Designing a nanobody against a bacterial corrinoid adenosyltransferase

The site on this bacterial corrinoid adenosyltransferase posed a problem of mixed chemistry. Its helices and a neighboring loop set arginines, acids and hydrophobic side chains close together, so a binder had to cover nonpolar surface without stranding the charges beside it. Every structure and binding outcome described here was computed, and none was measured.

The target sequence: MAIYTRTGDKGETSLFGGKRISKSSFQVEAYGSVDELTSFLGLVAAKIKKHNFNLLEIQKDLYKIMAFLAGAKTDLSFLENKVKNVENEIDRMDKKLPKLTKFILPGGTELSSWFHILRITCRRSERSTVRFFSSNSTIQQYNNITILKYLNRLSDLFFTLARFHNKRKDVLA

The starting nanobody: EVQLVESGGGVVQPGGSLRLSCVASRINFSRVYLAWYRQTPGNQRDWLATIDSDGYIFYADSVKGRFTVSRDNAKNTVYLQMNSLRPEDTALYYCRDFLNDYWGQGTLVTVSS

Predicted starting complex, target first:
Amino acid sequence: MAIYTRTGDKGETSLFGGKRISKSSFQVEAYGSVDELTSFLGLVAAKIKKHNFNLLEIQKDLYKIMAFLAGAKTDLSFLENKVKNVENEIDRMDKKLPKLTKFILPGGTELSSWFHILRITCRRSERSTVRFFSSNSTIQQYNNITILKYLNRLSDLFFTLARFHNKRKDVLA
Amino acid sequence: EVQLVESGGGVVQPGGSLRLSCVASRINFSRVYLAWYRQTPGNQRDWLATIDSDGYIFYADSVKGRFTVSRDNAKNTVYLQMNSLRPEDTALYYCRDFLNDYWGQGTLVTVSS
Repeated sequence: MAIYTRTGDKGETSLFGGKRISKSSFQVEAYGSVDELTSFLGLVAAKIKKHNFNLLEIQKDLYKIMAFLAGAKTDLSFLENKVKNVENEIDRMDKKLPKLTKFILPGGTELSSWFHILRITCRRSERSTVRFFSSNSTIQQYNNITILKYLNRLSDLFFTLARFHNKRKDVLA
Repeated sequence: EVQLVESGGGVVQPGGSLRLSCVASRINFSRVYLAWYRQTPGNQRDWLATIDSDGYIFYADSVKGRFTVSRDNAKNTVYLQMNSLRPEDTALYYCRDFLNDYWGQGTLVTVSS
């Protein structure tokens, strides 16, 4: 079988379960943005030889979210505890960082800059996912709310990690 | 607790305009996703538009070009400007806080000749 197929040539792509939809659909945009986020997270994880927070576990969690967005029937009840864990980690790091009273520029060390890229990519994933959920359901399902809370808090984690890996020296605007 | 209060509904003629307001309280307005929906009797609520935490706005195709969303952070308010109104726009209009799954009580818009 060829690596490529002709089925995508009409601007369609396949989803979990073989169903075909337009590549411009809000669903494809949401799932694709999470896919992009996981790819950048993989790059950052490869650059960190040793760290206190498990970026691989975040990547695994995002993969399950991606499967759900693509139409898989996935149990995402575990995400509520993950949100709490992310919040606890943010709080722990915030206690060790200078109080932020001014806008900061994304940058400094290379690693800090990559965490800022993760932050903005995560925020775009959140926006795309909100757009998808808005257009496809009048009833907010438990998984939908939990996914949005997770992505929202994850972008805050990446902001905090960017500051933390800038040796606690913010680049002021 | 979170409160969303819609206002500005009323009766207008076809082709007319109306501006709805949604005032949010006890919400971090800089971290909220607010959406407008409408509902006709016997039907599900239809999504119209969402404004995200960064101020980006998404519209349903059915209202794109006729409806405009804006926000005023100082007043914790999101607006829905409705132009070129049609009888099929007659509905109960709701504001929704996505992350906390709160809905306002709605404001009625009637478009009739």

Residues are numbered sequentially along each chain, without an antibody numbering scheme. All mutations were in the binder, and the residues they touched belong to the target. Each variant was built from and compared with the best design so far, called the reference.

The first variant combined Y33H in CDR1 with R96F and D101N in CDR3. Tyr33 had hydrogen-bonded to the target's Glu126 and packed against Val130, Arg96 had hydrogen-bonded to Gln140, and Asp101 had rested on Ile145. In simulations of the complex, the variant was predicted to bind far more favorably than the starting design, and it became the reference. His33 and Asn101 kept their predecessors' contacts, while Phe96 only grazed Gln140 and Ile145. Removing charges near hydrophobic Ile145 may have lowered the cost of shedding water, although no single mutation could be credited.

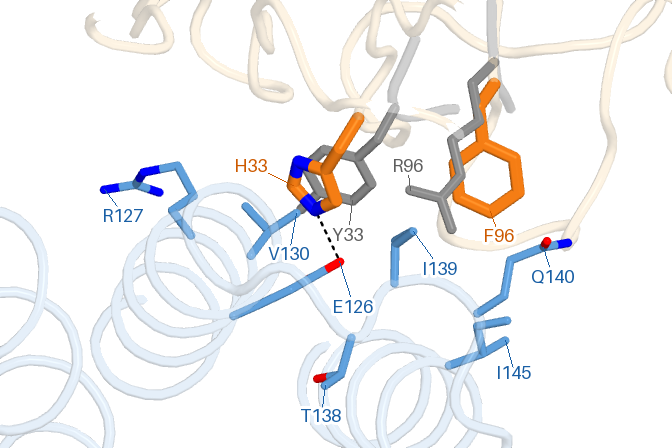
Y33H and R96F near target Glu126, Val130, Gln140 and Ile145, with old side chains gray, new ones orange and target residues blue. Dashes in these pictures mark polar contacts in a single prediction; the text follows the consensus of the predictions, so the two can differ.

Next came S30K, F96W and N101T. The backbone of Ser30 had hydrogen-bonded to the target's Arg123, Phe96 had brushed Gln140 and Ile145, and Asn101 had packed on Ile145. The prediction was that this variant bound less strongly. Lys30 found no lasting partner, while Trp96 and Thr101 both lay against Ile145. Added contact from the larger ring was apparently not enough to benefit the combination.

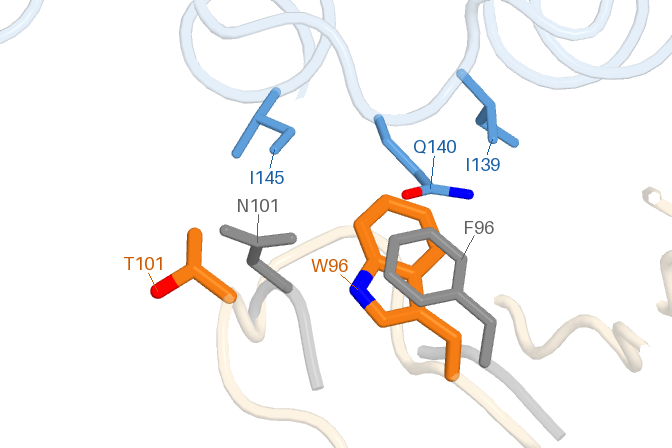
F96W and N101T beside target Ile139, Gln140 and Ile145.

Another variant carried R31K, F96I and L99F. Arg31 in CDR1 had formed a salt bridge with the target's Asp156 and a hydrogen bond with Asn152, despite lying near positive Arg123. Phe96 had skimmed Gln140 and Ile145, and Leu99 in CDR3 had packed on Leu148 and Asn152. Once these mutations were introduced, the nanobody became a much weaker binder in the model, with no reliable placement on the target. Lysine offers fewer hydrogen-bonding options than arginine, and phenylalanine is bulkier than leucine, but either explanation was conjecture.

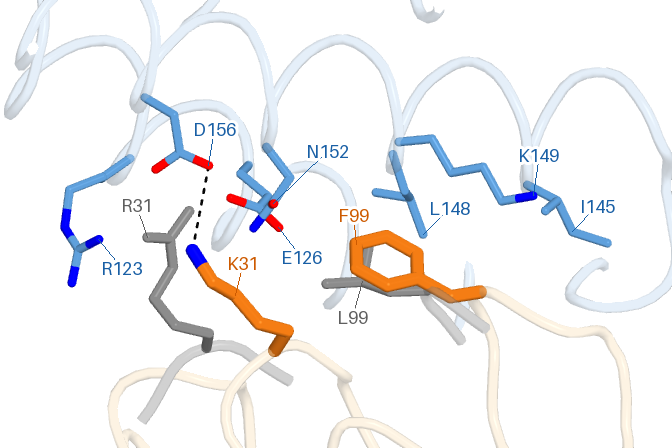
L99F and R31K with target Arg123, Leu148, Asn152 and Asp156.

N101M alone replaced the amide resting on the target's Ile145 with a longer, nonpolar chain. The predicted call was a large reduction in binding. Met101 still packed on Ile145, and the binder's Phe98 now did too, so the contacts did not explain the loss.

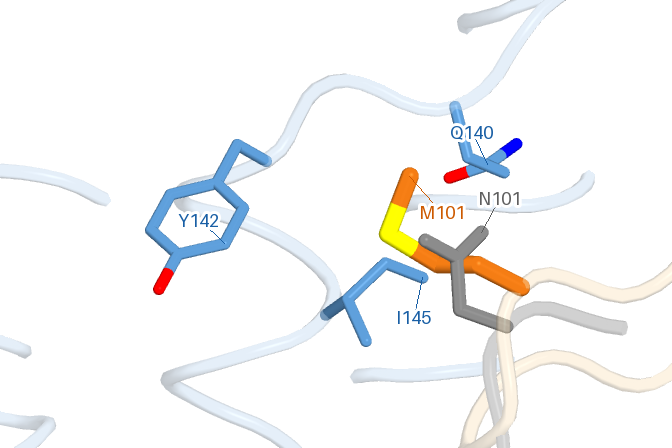
N101M near target Gln140, Tyr142 and Ile145.

T50S, Y56Q and F58D in CDR2 were then combined with F96V. Thr50 had hydrogen-bonded to the target's Ser134, Tyr56 had grazed Arg131, Phe58 had packed on Arg131 and Ser134, and Phe96 had lightly touched Gln140 and Ile145. Computed binding trailed that of the reference, and the nanobody shifted. Asp58 formed a salt bridge with Arg131 and touched the target's Phe26, and Gln56 packed on Arg131. However, Ser50 hardly reached Ser134, Val96 lost contact, the binder's His33 left Glu126, and its Asp54 lost a salt bridge to Arg123. The new ion pair seemingly could not pay for the rearrangement.

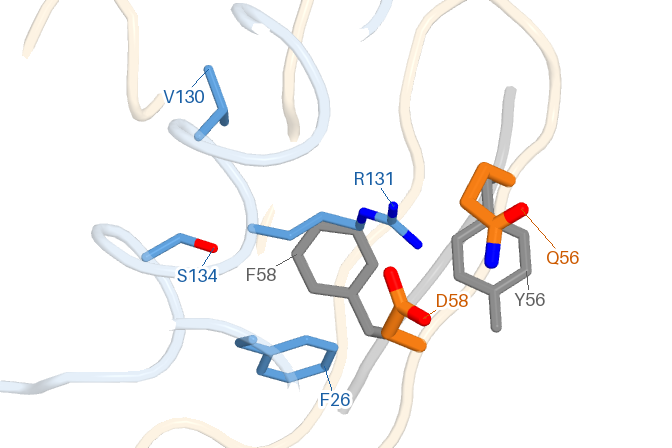
F58D and Y56Q with target Phe26, Val130, Arg131 and Ser134.

N101V put a small, branched hydrocarbon where asparagine had packed on the target's Ile145. In simulations, this variant bound far less favorably than the reference, although Val101 retained the contact. Since methionine had also fared badly, the polar amide may have mattered for solvation or for the shape of CDR3.

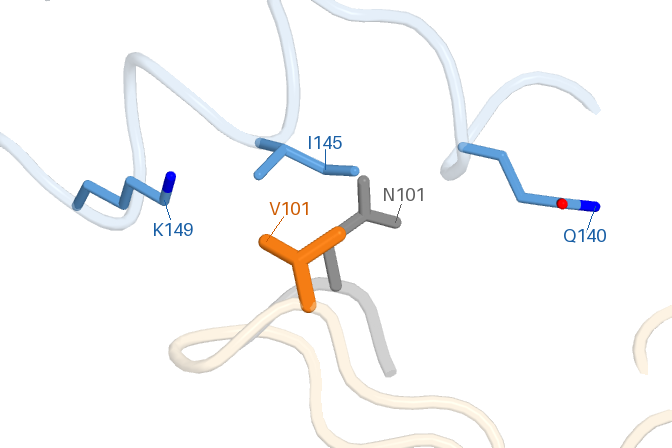
N101V near target Gln140, Ile145 and Lys149.

S53E added a negative charge in CDR2, where serine had only brushed the target's Arg123 and Arg127. By prediction, the variant bound about as strongly as the reference, which was retained. Glu53 made a salt bridge with Arg123 but also approached negative Glu126, so attraction and repulsion may have canceled.

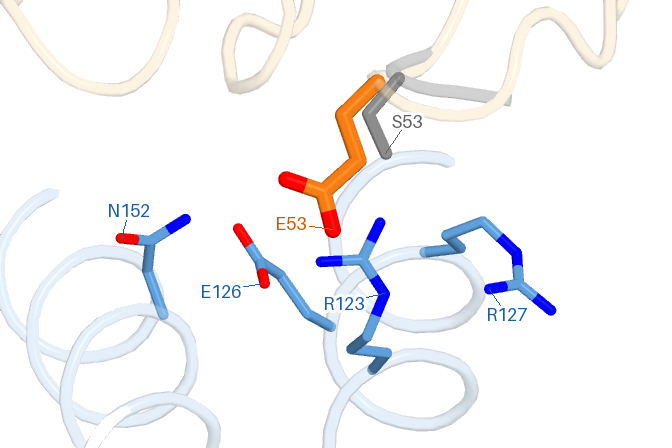
S53E among target Arg123, Glu126, Arg127 and Asn152.

S30K was then tested alone, at the position whose backbone had bonded to the target's Arg123. With it, the modelled nanobody became neither a tighter nor a weaker binder. Lys30 scarcely touched Arg123, and the binder's Arg31 gained a hydrogen bond to Ser155. This suggested that the earlier loss with S30K had involved its companions, F96W and N101T.

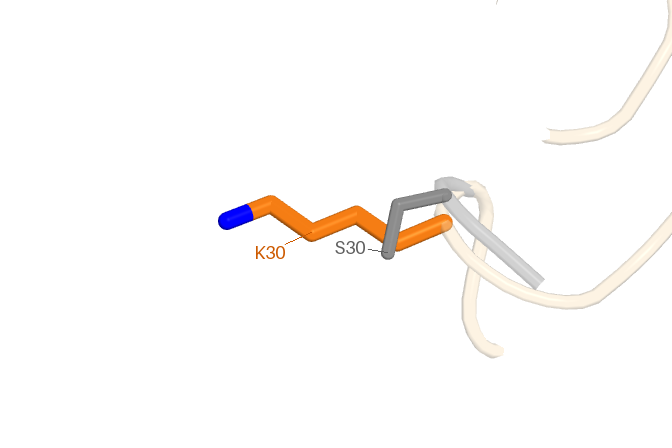
S30K, with no target residue close enough to be drawn.

S30D, R31I and F58Y together altered the backbone contact site for the target's Arg123, the arginine that held Asn152 and Asp156, and the ring against Arg131 and Ser134. The calculation indicated reduced binding. Asp30 only grazed Arg123, Ile31 made faint contact with Glu126 and Asn152, and Tyr58 kept Arg131. Loss of the Asp156 salt bridge was a plausible cause, since a hydrocarbon cannot satisfy a carboxylate.

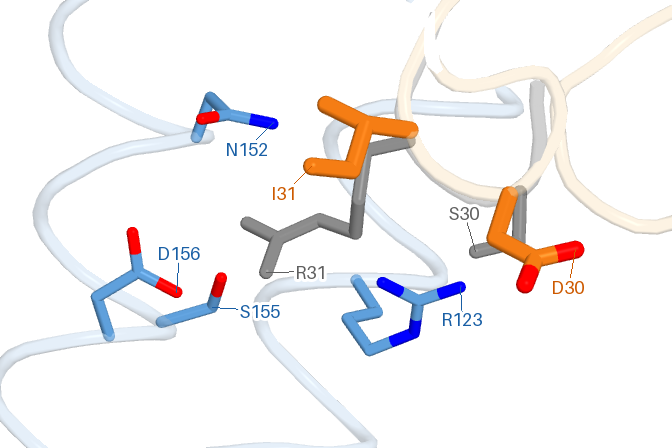
R31I and S30D near target Arg123, Asn152, Ser155 and Asp156.

S30A removed the hydroxyl from the serine whose backbone had bonded to the target's Arg123. Predicted binding resembled that of the reference, which stayed in place. Ala30 made no persistent contact, while the binder's Arg31 again reached Ser155. The backbone bond thus appeared dispensable.

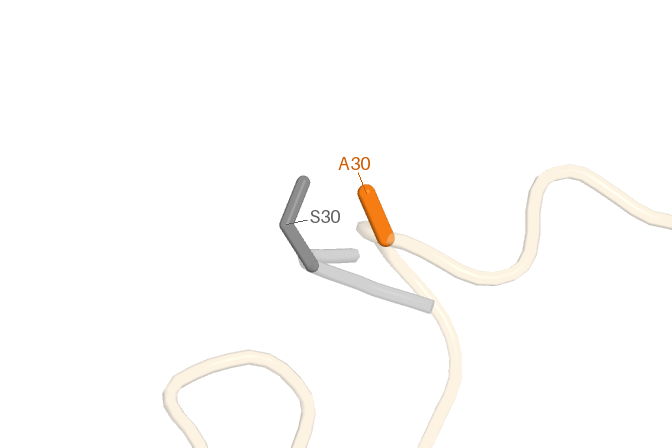
S30A, with no target residue within drawing range.

L99I moved the branch point of the side chain packed against the target's Leu148 and Asn152. The variant was predicted to bind more favorably and became the reference. Ile99 kept both partners, while the binder's Phe96 settled onto Ile145 and the side chain of its Arg31 exchanged Asn152 for Ser155. That exchange had also occurred without benefit in the S53E variant, so a better fit of CDR3 was the likelier explanation.

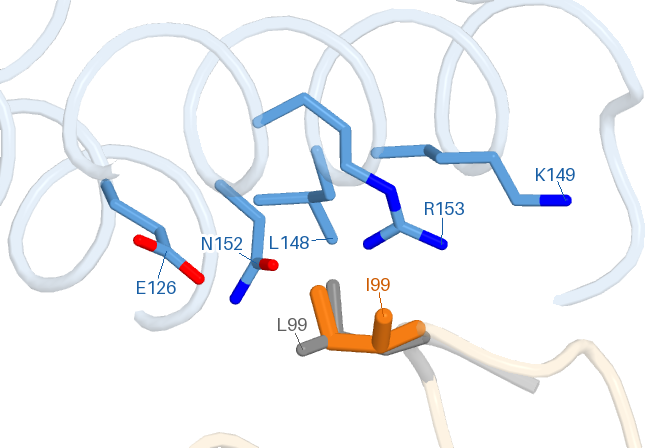
L99I beside target Leu148, Lys149 and Asn152.

The following variant joined D52S, D54W, F58Y and I99F. Asp52 had packed on the target's Arg127, Asp54 had formed salt bridges with Arg123 and Arg127, Phe58 had lain against Arg131, and Ile99 against Leu148 and Asn152. It was expected to bind far less strongly, and no dependable complex emerged. Both variants containing Phe99 had now behaved this way, which hinted at crowding, though each carried other mutations.

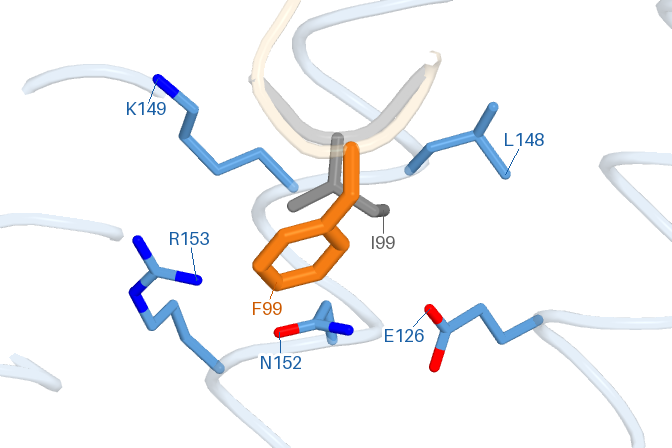
I99F laid onto the earlier design's pose, near target Leu148, Lys149 and Asn152.

R31H, T50R, S53N and N101G were tried together. Arg31 had engaged the target's Arg123, Asn152, Ser155 and Asp156, Thr50 had bonded to Ser134, Ser53 had skimmed Arg123, and Asn101 had rested on Ile145. With these mutations, the nanobody became a far weaker binder by prediction, and its position could not be established. Histidine lacks arginine's reach, Arg50 added bulk and charge, and glycine could have loosened CDR3, but these effects were inseparable.

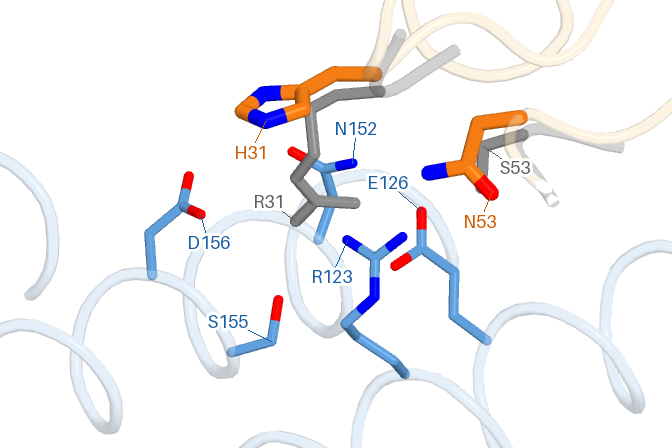
R31H and S53N near target Arg123, Asn152, Ser155 and Asp156.

T50Y, F58Y and I99Y placed tyrosines where the old residues had touched the target's Ser134, Arg131, and Leu148 with Asn152, respectively. The predicted result was greatly reduced binding. Tyr50 packed on Val130 and Ile139, Tyr58 on Val130 and Arg131, and Tyr99 added Lys149 and a hydrogen bond to Glu126. Yet the nanobody moved, and its Arg31 lost hydrogen bonds to Asn152 and Ser155. The rings probably made their contacts at the expense of the overall fit.

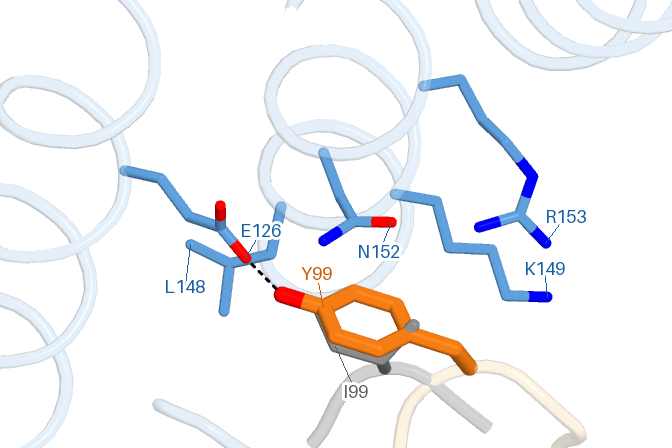
I99Y with target Glu126, Leu148, Lys149 and Asn152.

Then came V32A, D54S, Y56D and F98V. Val32 and Tyr56 had no stable partners, Asp54 had paired with the target's Arg123 and Arg127, and Phe98 in CDR3 had packed on Val130, Ile139 and Leu148. Computed binding surpassed that of the reference, and all four mutations were carried forward. Ala32 and Asp56 stayed out of contact, Ser54 just brushed Arg127, and Val98 kept only Ile139. Meanwhile the binder's framework Tyr37 hydrogen-bonded to Gln140, and its Phe96 packed there too. Smaller side chains may have let the nanobody settle against the target's loop, and the Asp54 salt bridges were expendable in this combination.

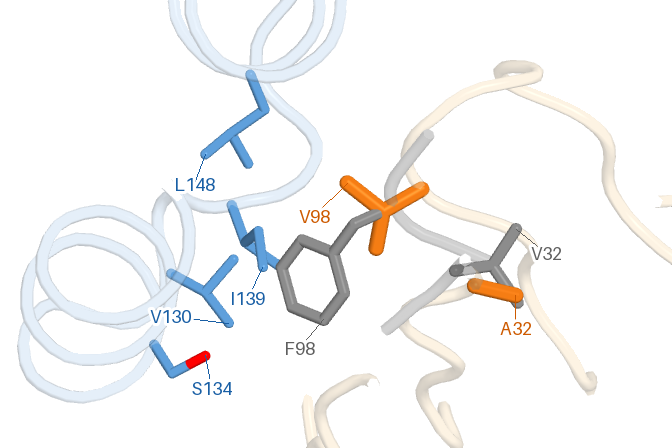
F98V and V32A with target Val130, Ser134, Ile139 and Leu148.

H33K, D52G, S53D and I99E followed. His33 had held the target's Glu126 and Val130, Asp52 had grazed Arg127 and Val130, Ser53 had grazed Arg127, and Ile99 had packed on Leu148, Lys149 and Asn152. In simulations, the variant bound far less favorably and was displaced. Lys33 barely reached Ser134, Gly52 and Asp53 had no regular partners, and Glu99 lay loosely by the target's Phe26 and Arg131. The binder's Arg31 also lost Glu126 and Ser155. Putting charges at positions that had covered hydrophobic surface was a likely cause.

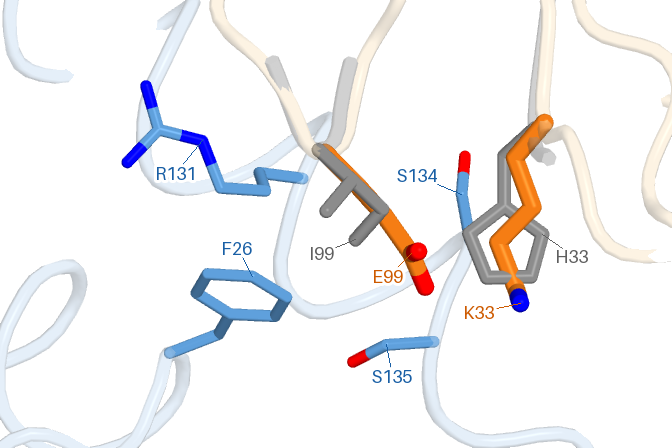
I99E and H33K, with the old binder laid onto the new pose, near target Phe26, Arg131, Ser134 and Ser135.

The best design overall therefore carried V32A, Y33H, D54S, Y56D, R96F, F98V, L99I and D101N. It was predicted to bind far better than the starting nanobody, with a confidently modelled interface.

The final sequence: EVQLVESGGGVVQPGGSLRLSCVASRINFSRAHLAWYRQTPGNQRDWLATIDSSGDIFYADSVKGRFTVSRDNAKNTVYLQMNSLRPEDTALYYCFDVINNYWGQGTLVTVSS

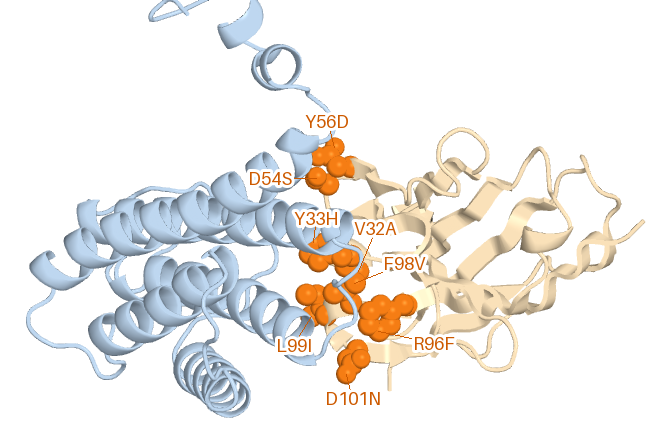
The whole final complex, with the target pale blue, the binder pale orange and side chains that differ from the start as orange spheres.

For this target, the predictions favored a long, positive, hydrogen-bonding side chain at binder position 31, where arginine reached Glu126, Ser155 and Asp156, and a polar ring at 33, where histidine bonded to Glu126 and covered Val130. The binder's Thr50 supplied a hydroxyl for Ser134, flanked by aromatic packing from Trp47 and from Phe58, which also covered Arg131. Its Tyr37 and Phe96 met the target's loop at Gln140. In CDR3, the preferred design had compact, branched hydrocarbons at 98 and 99, against Ile139 and Leu148, and a small polar amide at 101, against Ile145.

The clearest thing to avoid was methionine or valine at binder position 101. Replacing Arg31, or putting a ring or a charge at 99, also accompanied predicted losses, though always alongside other mutations. Positions 30 and 53 tolerated the single substitutions tried, and added salt bridges or broader contact did not by themselves ensure better predicted binding.